# Fitting a nanobody to the helices of a Leptospira repeat protein

A histidine sat in the middle of this binding site, offering both a ring to lean on and nitrogens for hydrogen bonding. Around it lay a mostly helical surface of aromatic and aliphatic side chains, with charged residues toward one end. The target was a tetratricopeptide repeat protein from Leptospira, possibly just one domain of it, and the binder was a nanobody.

Target sequence: MRKYILLIFLLTTNINSDSLKNREIYTSECSKRNMISCYNLGHMFLYGIDGEKDLINAQKYFTLACNSNIEDACFGLTQMSKDGLGPENDLYKYTDYLSKLCQKGDSNNCGKLGNIFYNGNLVPKDLSKAHEYFKKSCNGGNDLGCAKVKVIQIEINNQQ

Starting nanobody: EVQLVESGGGLVQAGGSLRLFCAASGFTISLANMAWLRQAPGKRREWVALILMDGRAYYADSVKDRFTISRDNAKNTVSLQMNSLKPEDTAIYFCARLFFFEVGLWGQGTQVTVSS

Here is the predicted structure of the unmutated complex.
């Protein structure tokens, strides 16, 4: 049975044909290494704008954009996999992207990663990983990360 | 903290107009693909309008030529101009950053009620 969110993507056929030439424009721009255009081309395939829906090509072009540091494409790949629209190994594309930025010392992306594992809406909830990433965010100078370390430590202790 | 706050909804007579606003904080809207969605009572949430990072806009057939999505990058806002409103447009309207609504990154919505 299809997930509720999958039906939202499949029912976007109401997005109109006024953009009929935009798939061609985005294809040309993407082939010239405009990665934002690759990401937008993925939307054309996902929503069936200027052509039929094509989830394989949507995933292909989101992957090109994600590998070129278009954050929203990485998130989109993870969301598509959670909705059953791609292979399971894409479930973690966004968290892998954030993990690389966190390892380079970006405390804000450490905090985003902590939130993802804490909330469990995108990937399975994991309090131990959430705590680890909030700690890295805190040590990198993110005051909100420090507050989250305290909150999640209490929650972990209460579950033991 | 990422936040989206919708405003501008209300009660309006059929044939009338409303302008909805979405104020974003915690991210820069020019670096995101943004959308308006709506949900009528007892119906599924549906896409209404989409504005991509390059400024191109797309509309559902039911609102084409009546609604206009736009953004103001200096104010970090997205707006939806709704003209020639019909009772069928009655819904809660939501602003969303594409792909982020599943993790609660949309606003509480703003009610639009169109009376005949």
């Amino acid at each position: 049975m299809r997930k509720y969110i999958l039906l939202i993507f499949l029912l976007t056929t109401n997005i109109n044909s006024d953009s009929l030439k935009n798939r061609e424009i985005y294809t040309s721009e993407c082939s010239k290494r405009n990665m934002i255009s690759c990401y937008n081309l993925g939307h054309m395939f996902l929503y069936g704008i200027d052509g039929e829906k094509d989830l394989i090509n949507a995933q292909k072009y989101f992957t090109l954009a994600c590998n070129s540091n278009i954050e929203d494409a990485c998130f989109g790949l993870t969301q598509m996999s959670k909705d059953g629209l791609g292979p399971e190994n894409d479930l973690y594309k966004y968290t892998d992207y954030l993990s690389k930025l966190c390892q380079k010392g970006d405390s804000n992306n450490c905090g985003k990663l902590g939130n993802i594992f804490y909330n469990g809406n995108l990937v399975p909830k994991d309090l131990s990983k959430a705590h680890e990433y909030f700690k890295k965010s805190c040590n990198g100078g993110n005051d909100l990360g420090c507050a989250k370390v305290k909150v999640i430590q209490i929650e972990i202790n209460n579950q033991q | 903290e990422v936040q989206l706050v919708e405003s501008g909804g209300g009660l309006v007579q059929a044939g009338g107009s409303l302008r909805l606003f979405c104020a974003a904080s915690g991210f820069t809207i020019s670096l995101a693909n943004m959308a308006w969605l709506r949900q009528a009572p007892g119906k599924r949430r549906e896409w209404v309008a989409l504005i991509l990072m390059d400024g191109r806009a797309y509309y559902a057939d039911s609102v084409k030529d009546r609604f206009t999505i736009s953004r103001d990058n200096a104010k970090n806002t997205v707006s939806l101009q709704m003209n020639s409103l019909k009772p069928e447009d009655t819904a809660i309207y939501f602003c969303a950053r594409l792909f982020f609504f599943e993790v609660g990154l949309w606003g509480q919505g703003t009610q639009v009620t169109v009376s005949s």

Residues are numbered sequentially along each chain, without an antibody scheme. All structures and outcomes here came from computation, and none from experiment. In each trial, a script introduced mutations into the running best, and the variant was compared with that design.

## The central histidine and its flanks

Trial 1 changed leucine 98 to threonine and phenylalanine 99 to threonine, both in the nanobody's CDR3. The pair was predicted to be damaging. Leu98 had rested against the target's central His43, while Phe99 had lain among His43, Leu46, Phe62, Phe75 and Gly76. The variant could not be placed reliably on the target. Two small polar side chains probably covered this hydrophobic patch poorly, though the blame could not be divided.

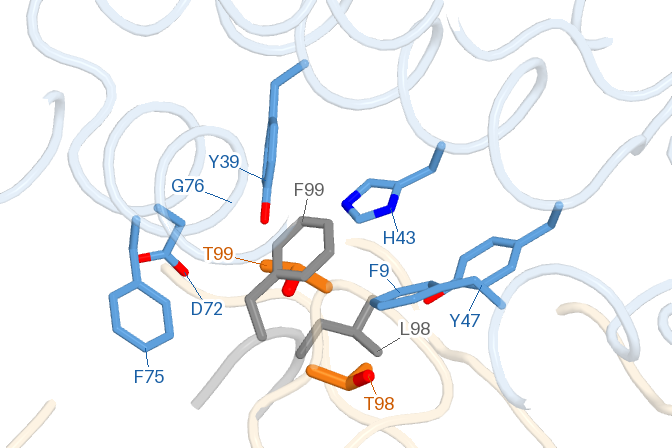
Leucine 98 and phenylalanine 99 to threonine, overlaid on the earlier pose near target His43 and Phe75, with old side chains gray, new ones orange and target residues blue. Here and below, any dashes link polar atoms that lie close in one sampled model; the text counts only contacts that most of the models share.

In trial 2, tyrosine 58 to glutamine in CDR2 was predicted to destabilize the complex. The tyrosine had hydrogen-bonded to the target's Asn22 and Tyr26 and pressed against Asn22, Met44 and Ile49. With glutamine, the binding position became uncertain. Glutamine can form hydrogen bonds too, so the missing ring was a plausible cause.

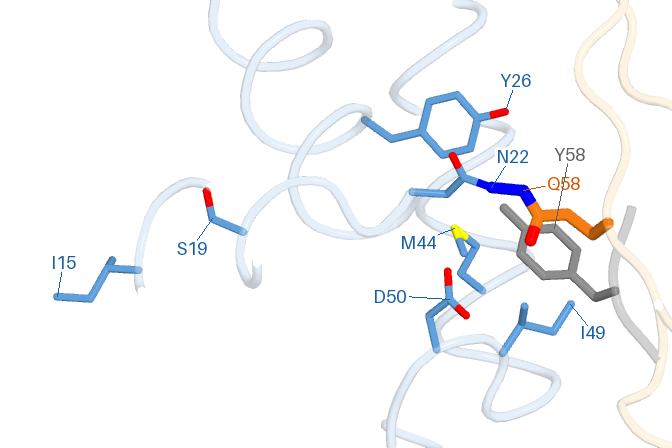
Tyrosine 58 to glutamine, with target Asn22, Tyr26, Met44 and Ile49.

Trial 3 combined asparagine 33 to histidine in CDR1 with phenylalanine 100 to asparagine in CDR3, and was expected to hurt. Asn33 had hydrogen-bonded to the target's Asn40 and His43, and Phe100 had lain against Asp72 and Phe75. No dependable arrangement emerged for the variant. Either a bulkier residue in the polar spot or the loss of an aromatic contact could have been responsible.

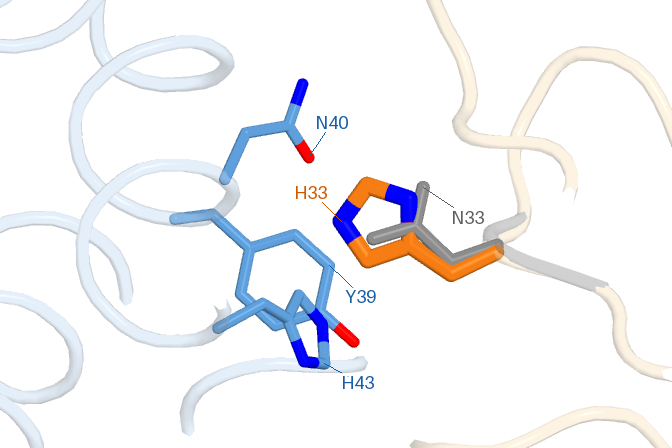
Asparagine 33 to histidine, overlaid on the earlier pose beside target Tyr39, Asn40 and His43.

Trial 4 took tyrosine 58 to phenylalanine, a mutation predicted to be advantageous. Removing the hydroxyl cost the hydrogen bonds to the target's Asn22 and Tyr26, but the ring stayed against Asn22, Met44 and Ile49. Together with the glutamine result, this suggested that hydrophobic packing mattered more here than hydrogen bonding. A partly buried hydroxyl has to give up its water, and its new bonds do not always repay that cost. Phe58 joined the running best.

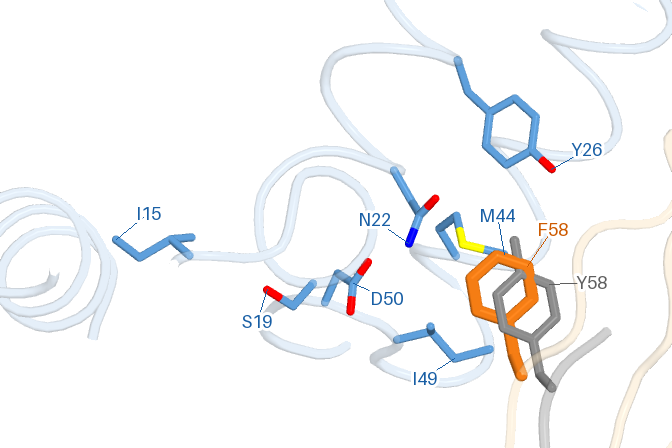
Tyrosine 58 to phenylalanine, with target Asn22, Tyr26, Met44 and Ile49.

## CDR3 beside Asp72 and Phe75

Phenylalanine 100 to methionine, in trial 5, was predicted to be harmful. The ring had touched the target's Asp72 and Phe75, and without it the nanobody had no well-defined placement. Methionine is hydrophobic but flexible, so a flat, rigid side chain may have been needed, either to meet Phe75 or to shape the loop.

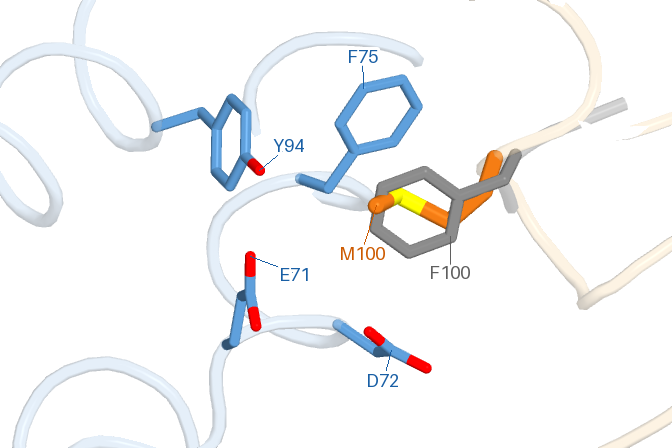
Phenylalanine 100 to methionine, near target Asp72 and Phe75.

Trial 6 changed arginine 97 to tryptophan and phenylalanine 99 to aspartate. This was predicted to be severely damaging. Arg97 had formed a salt bridge with the target's Asp72, and Phe99 had occupied its hydrophobic patch, by then also touching Tyr39. The variant's position was too uncertain to read contacts from. Tryptophan could not replace the positive charge, and aspartate brought a negative one to a largely nonpolar surface, so both were plausible culprits.

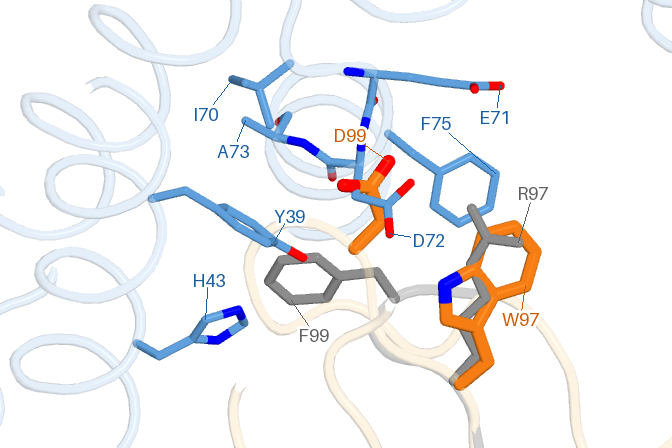
Arginine 97 to tryptophan and phenylalanine 99 to aspartate, overlaid on the earlier pose near target His43, Asp72 and Phe75.

## From Tyr26 across to Asp83

In trial 7, leucine 52 to phenylalanine in CDR2 was predicted to stabilize the complex. Leucine had reached the target's Tyr26 and Asn40. Phenylalanine kept those contacts and extended to His43 and Met44 as the nanobody shifted. The larger ring seemed to fill space that leucine had left open, and it was carried forward.

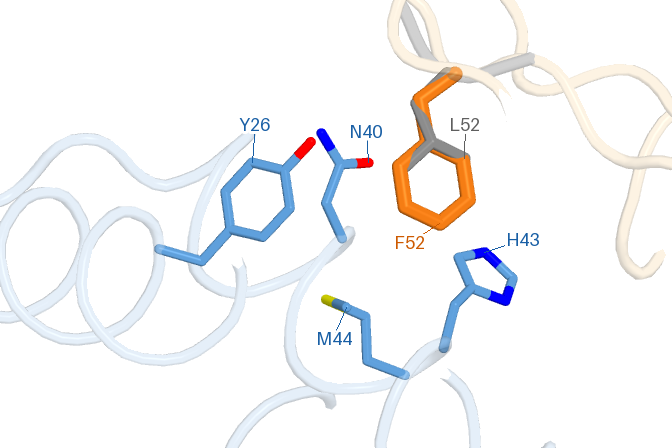
Leucine 52 to phenylalanine, among target Tyr26, Asn40, His43 and Met44.

Trial 8 brought together arginine 56 to lysine in CDR2 with leucine 98 to proline and phenylalanine 101 to lysine in CDR3. The combination was expected to help. Arg56 had lain against the target's Tyr26 and hydrogen-bonded to it, whereas Lys56 only grazed Asn22 and Tyr26. Where Leu98 had touched just His43, Pro98 met both His43 and Tyr47 and made backbone hydrogen bonds to them. Phe101 had lacked a lasting partner, but Lys101 settled against Asp83 with a backbone hydrogen bond.

The nanobody also moved. Among other changes, its Ala32 gained contact with the target's Asp72 while Phe100 lost it, and Asn33 gained a backbone hydrogen bond to Tyr39. Proline may have stiffened CDR3 usefully, but this trial could not credit any one mutation. All three entered the running best.

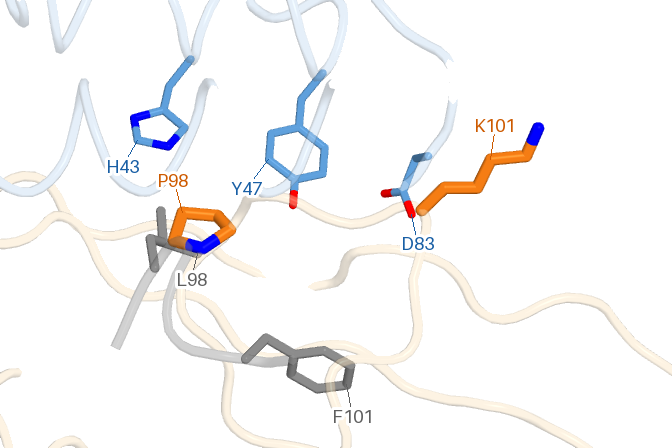
Leucine 98 to proline and phenylalanine 101 to lysine, with target His43, Tyr47 and Asp83.

## CDR1 and the neighboring rings

Asparagine 33 to glutamine, in trial 9, was predicted to destabilize the complex greatly. Glutamine still touched the target's Tyr39 and hydrogen-bonded to Asn40 and His43, but lost the packing against His43 and the backbone bond to Tyr39. The nanobody shifted, parting its Met53 from Tyr39 and its Arg97 from Phe75. The extra methylene may have been too long for this spot, though the contacts did not fully explain so large an effect.

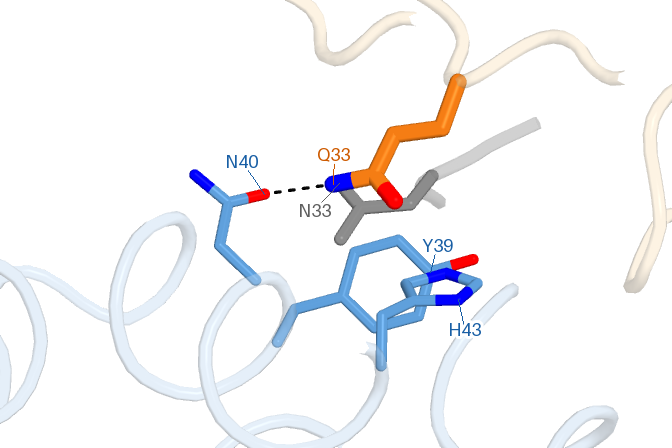
Asparagine 33 to glutamine, beside target Tyr39, Asn40 and His43.

Trial 10 changed alanine 32 to serine, phenylalanine 52 to leucine and phenylalanine 58 to tyrosine, a set predicted to be harmful. Ser32 turned a simple contact with the target's Asp72 into a hydrogen bond, Tyr58 added one to Asn22, and Leu52 lost touch with Met44. The new hydrogen bonds were evidently not enough. Undoing two earlier gains was the likely cause, and serine's own effect remained unknown.

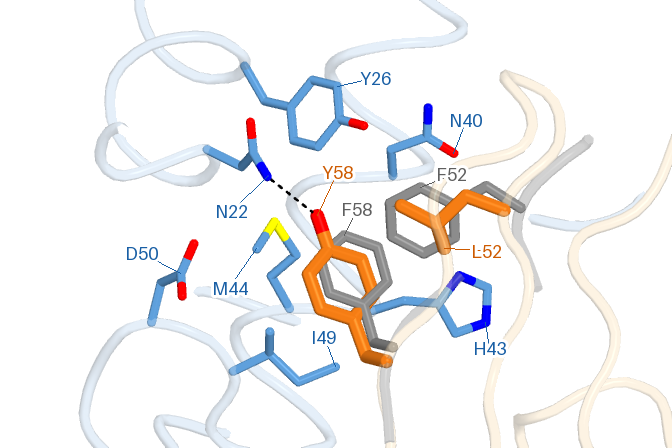
Phenylalanine 58 to tyrosine and phenylalanine 52 to leucine, near target Asn22, Tyr26, Met44 and Ile49.

In trial 11, isoleucine 29 to valine in CDR1 was predicted to be tolerated, with essentially no change. Neither side chain made lasting contact with the target. The nanobody shifted and gave up the contacts of its Ala32 with Asp72 and its Arg97 with Phe75, along with Asn33's backbone bond to Tyr39, which suggested these were dispensable. The running best kept isoleucine.

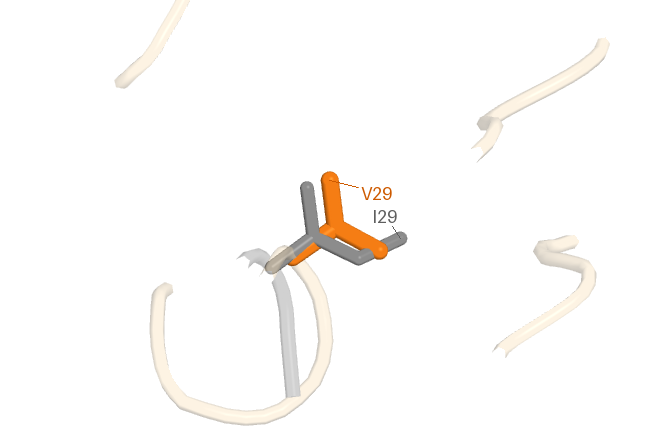
Isoleucine 29 to valine, with the old binder overlaid on the new pose and no target residue close enough to draw.

Trial 12 paired phenylalanine 58 to histidine with phenylalanine 99 to threonine, and was expected to hurt badly. His58 touched the target's Asn22 and Ile49 but no longer Met44. Phe99 had met His43, Phe62, Asp72, Phe75, Gly76 and Gln79, whereas threonine reached only Gly76. In the shifted complex, Pro98 also lost its backbone bond to His43. The emptied patch around position 99 looked like the greater loss, although the mutations were not separated.

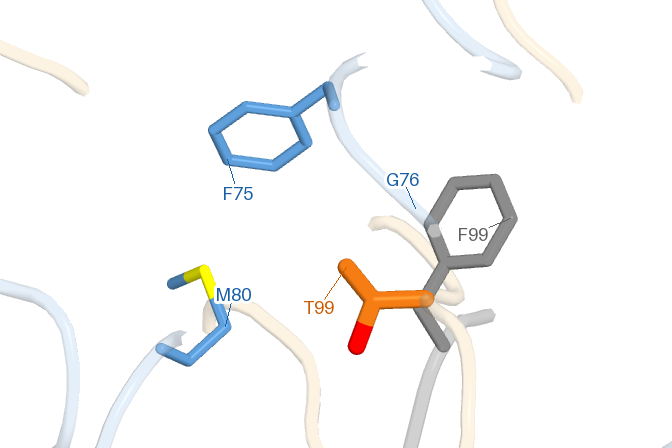
Phenylalanine 99 to threonine near target Phe75, Gly76 and Met80, with the old binder overlaid on the new pose.

## The Tyr26 and Gln79 sides of the site

Trial 13 returned lysine 56 to arginine, which was predicted to be damaging. Arginine lay against the target's Tyr26, which lysine had only brushed. The nanobody shifted, however, and its Asn33 lost both packing and the backbone bond with Tyr39. The contacts gave no clear explanation, but lysine was favored in this setting despite touching less of the target.

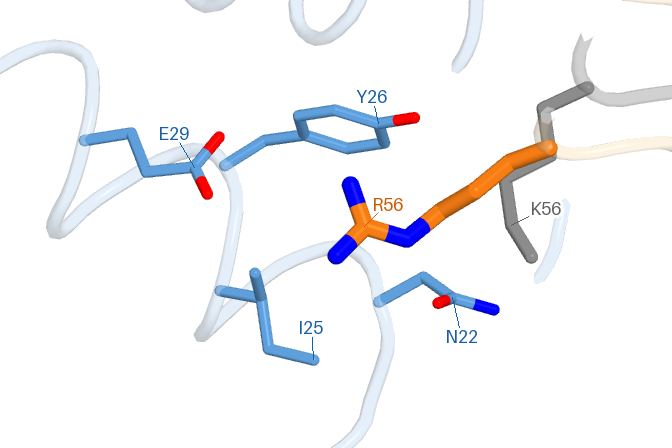
Lysine 56 to arginine, near target Asn22 and Tyr26.

Phenylalanine 52 to leucine, made alone in trial 14, was predicted to destabilize the complex. Leucine kept the target's Tyr26 and Asn40 but fell short of Met44. The shifted nanobody gained a hydrogen bond from Lys56 to Asn22 and a contact between Leu50 and Tyr47, without making up the difference. This matched trial 7 and strengthened the inference that the ring's reach mattered.

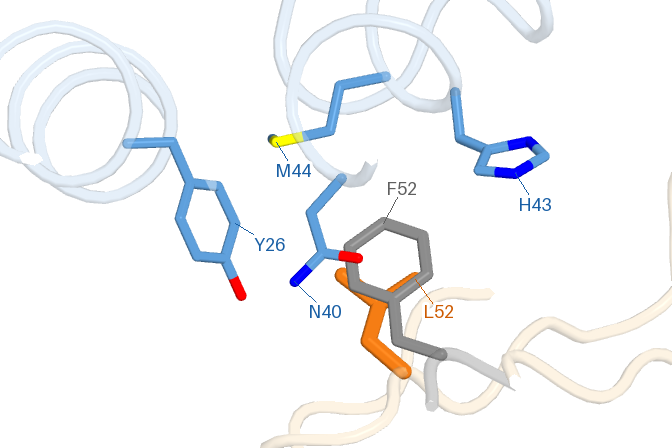
Phenylalanine 52 to leucine, among target Tyr26, Asn40, His43 and Met44.

Trial 15 combined isoleucine 29 to valine with valine 103 to glycine in CDR3, and the pair was predicted to be helpful. Position 29 stayed clear of the target. Val103 had no lasting contact by this stage, and Gly103 only skimmed the target's Gln79. As the nanobody moved, its Leu50 met His43, Phe99 met Tyr39 and Lys101 met Phe75, while Ala32 left Asp72 and Asn33 lost its backbone bond to Tyr39 and its packing against His43.

Since Val29 alone had been neutral, glycine probably supplied the gain, alone or in concert with it, perhaps by letting CDR3 settle differently. Both mutations were kept.

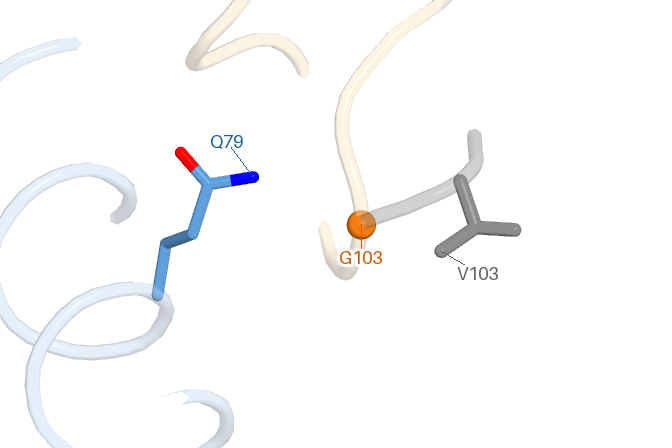
Valine 103 to glycine near target Gln79, with the old binder overlaid on the new pose.

## The whole interface

The design from trial 15 was the best overall, predicted to be far better than the start and with a confidently modelled interface. Its new residues were Val29, Phe52, Lys56, Phe58, Pro98, Lys101 and Gly103.

Final nanobody: EVQLVESGGGLVQAGGSLRLFCAASGFTVSLANMAWLRQAPGKRREWVALIFMDGKAFYADSVKDRFTISRDNAKNTVSLQMNSLKPEDTAIYFCARPFFKEGGLWGQGTQVTVSS

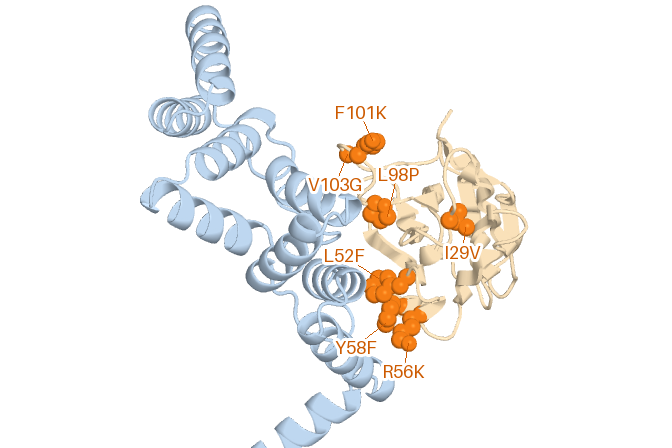
The whole final complex, with the target pale blue, the nanobody pale orange and side chains that differ from the start as orange spheres.

The predictions favored hydrophobic rings on either side of the target's His43. Phenylalanine beat leucine at binder position 52, where it reached Met44, and beat both tyrosine and glutamine at 58, against Met44 and Ile49. Phe99 made the broadest contact, spanning Tyr39, His43, Leu46, Tyr47 and Phe62. Every variant that replaced it fared worse, though each carried another mutation. Phenylalanine was also preferred to methionine at 100, despite having no steady contact in the final model.

Among polar residues, the predictions favored a short asparagine at binder position 33, hydrogen-bonded to the target's Asn40 and His43, and lysine over arginine at 56. The final model also paired the binder's Arg97 with Asp72, Glu102 with Lys82 and Asp54 with Tyr26, though none was tested alone. Pro98, Lys101 and Gly103 were supported as parts of combinations. The predictions argued against lengthening residue 33, putting small polar or charged side chains at 99, and giving up ring packing in exchange for hydrogen bonds.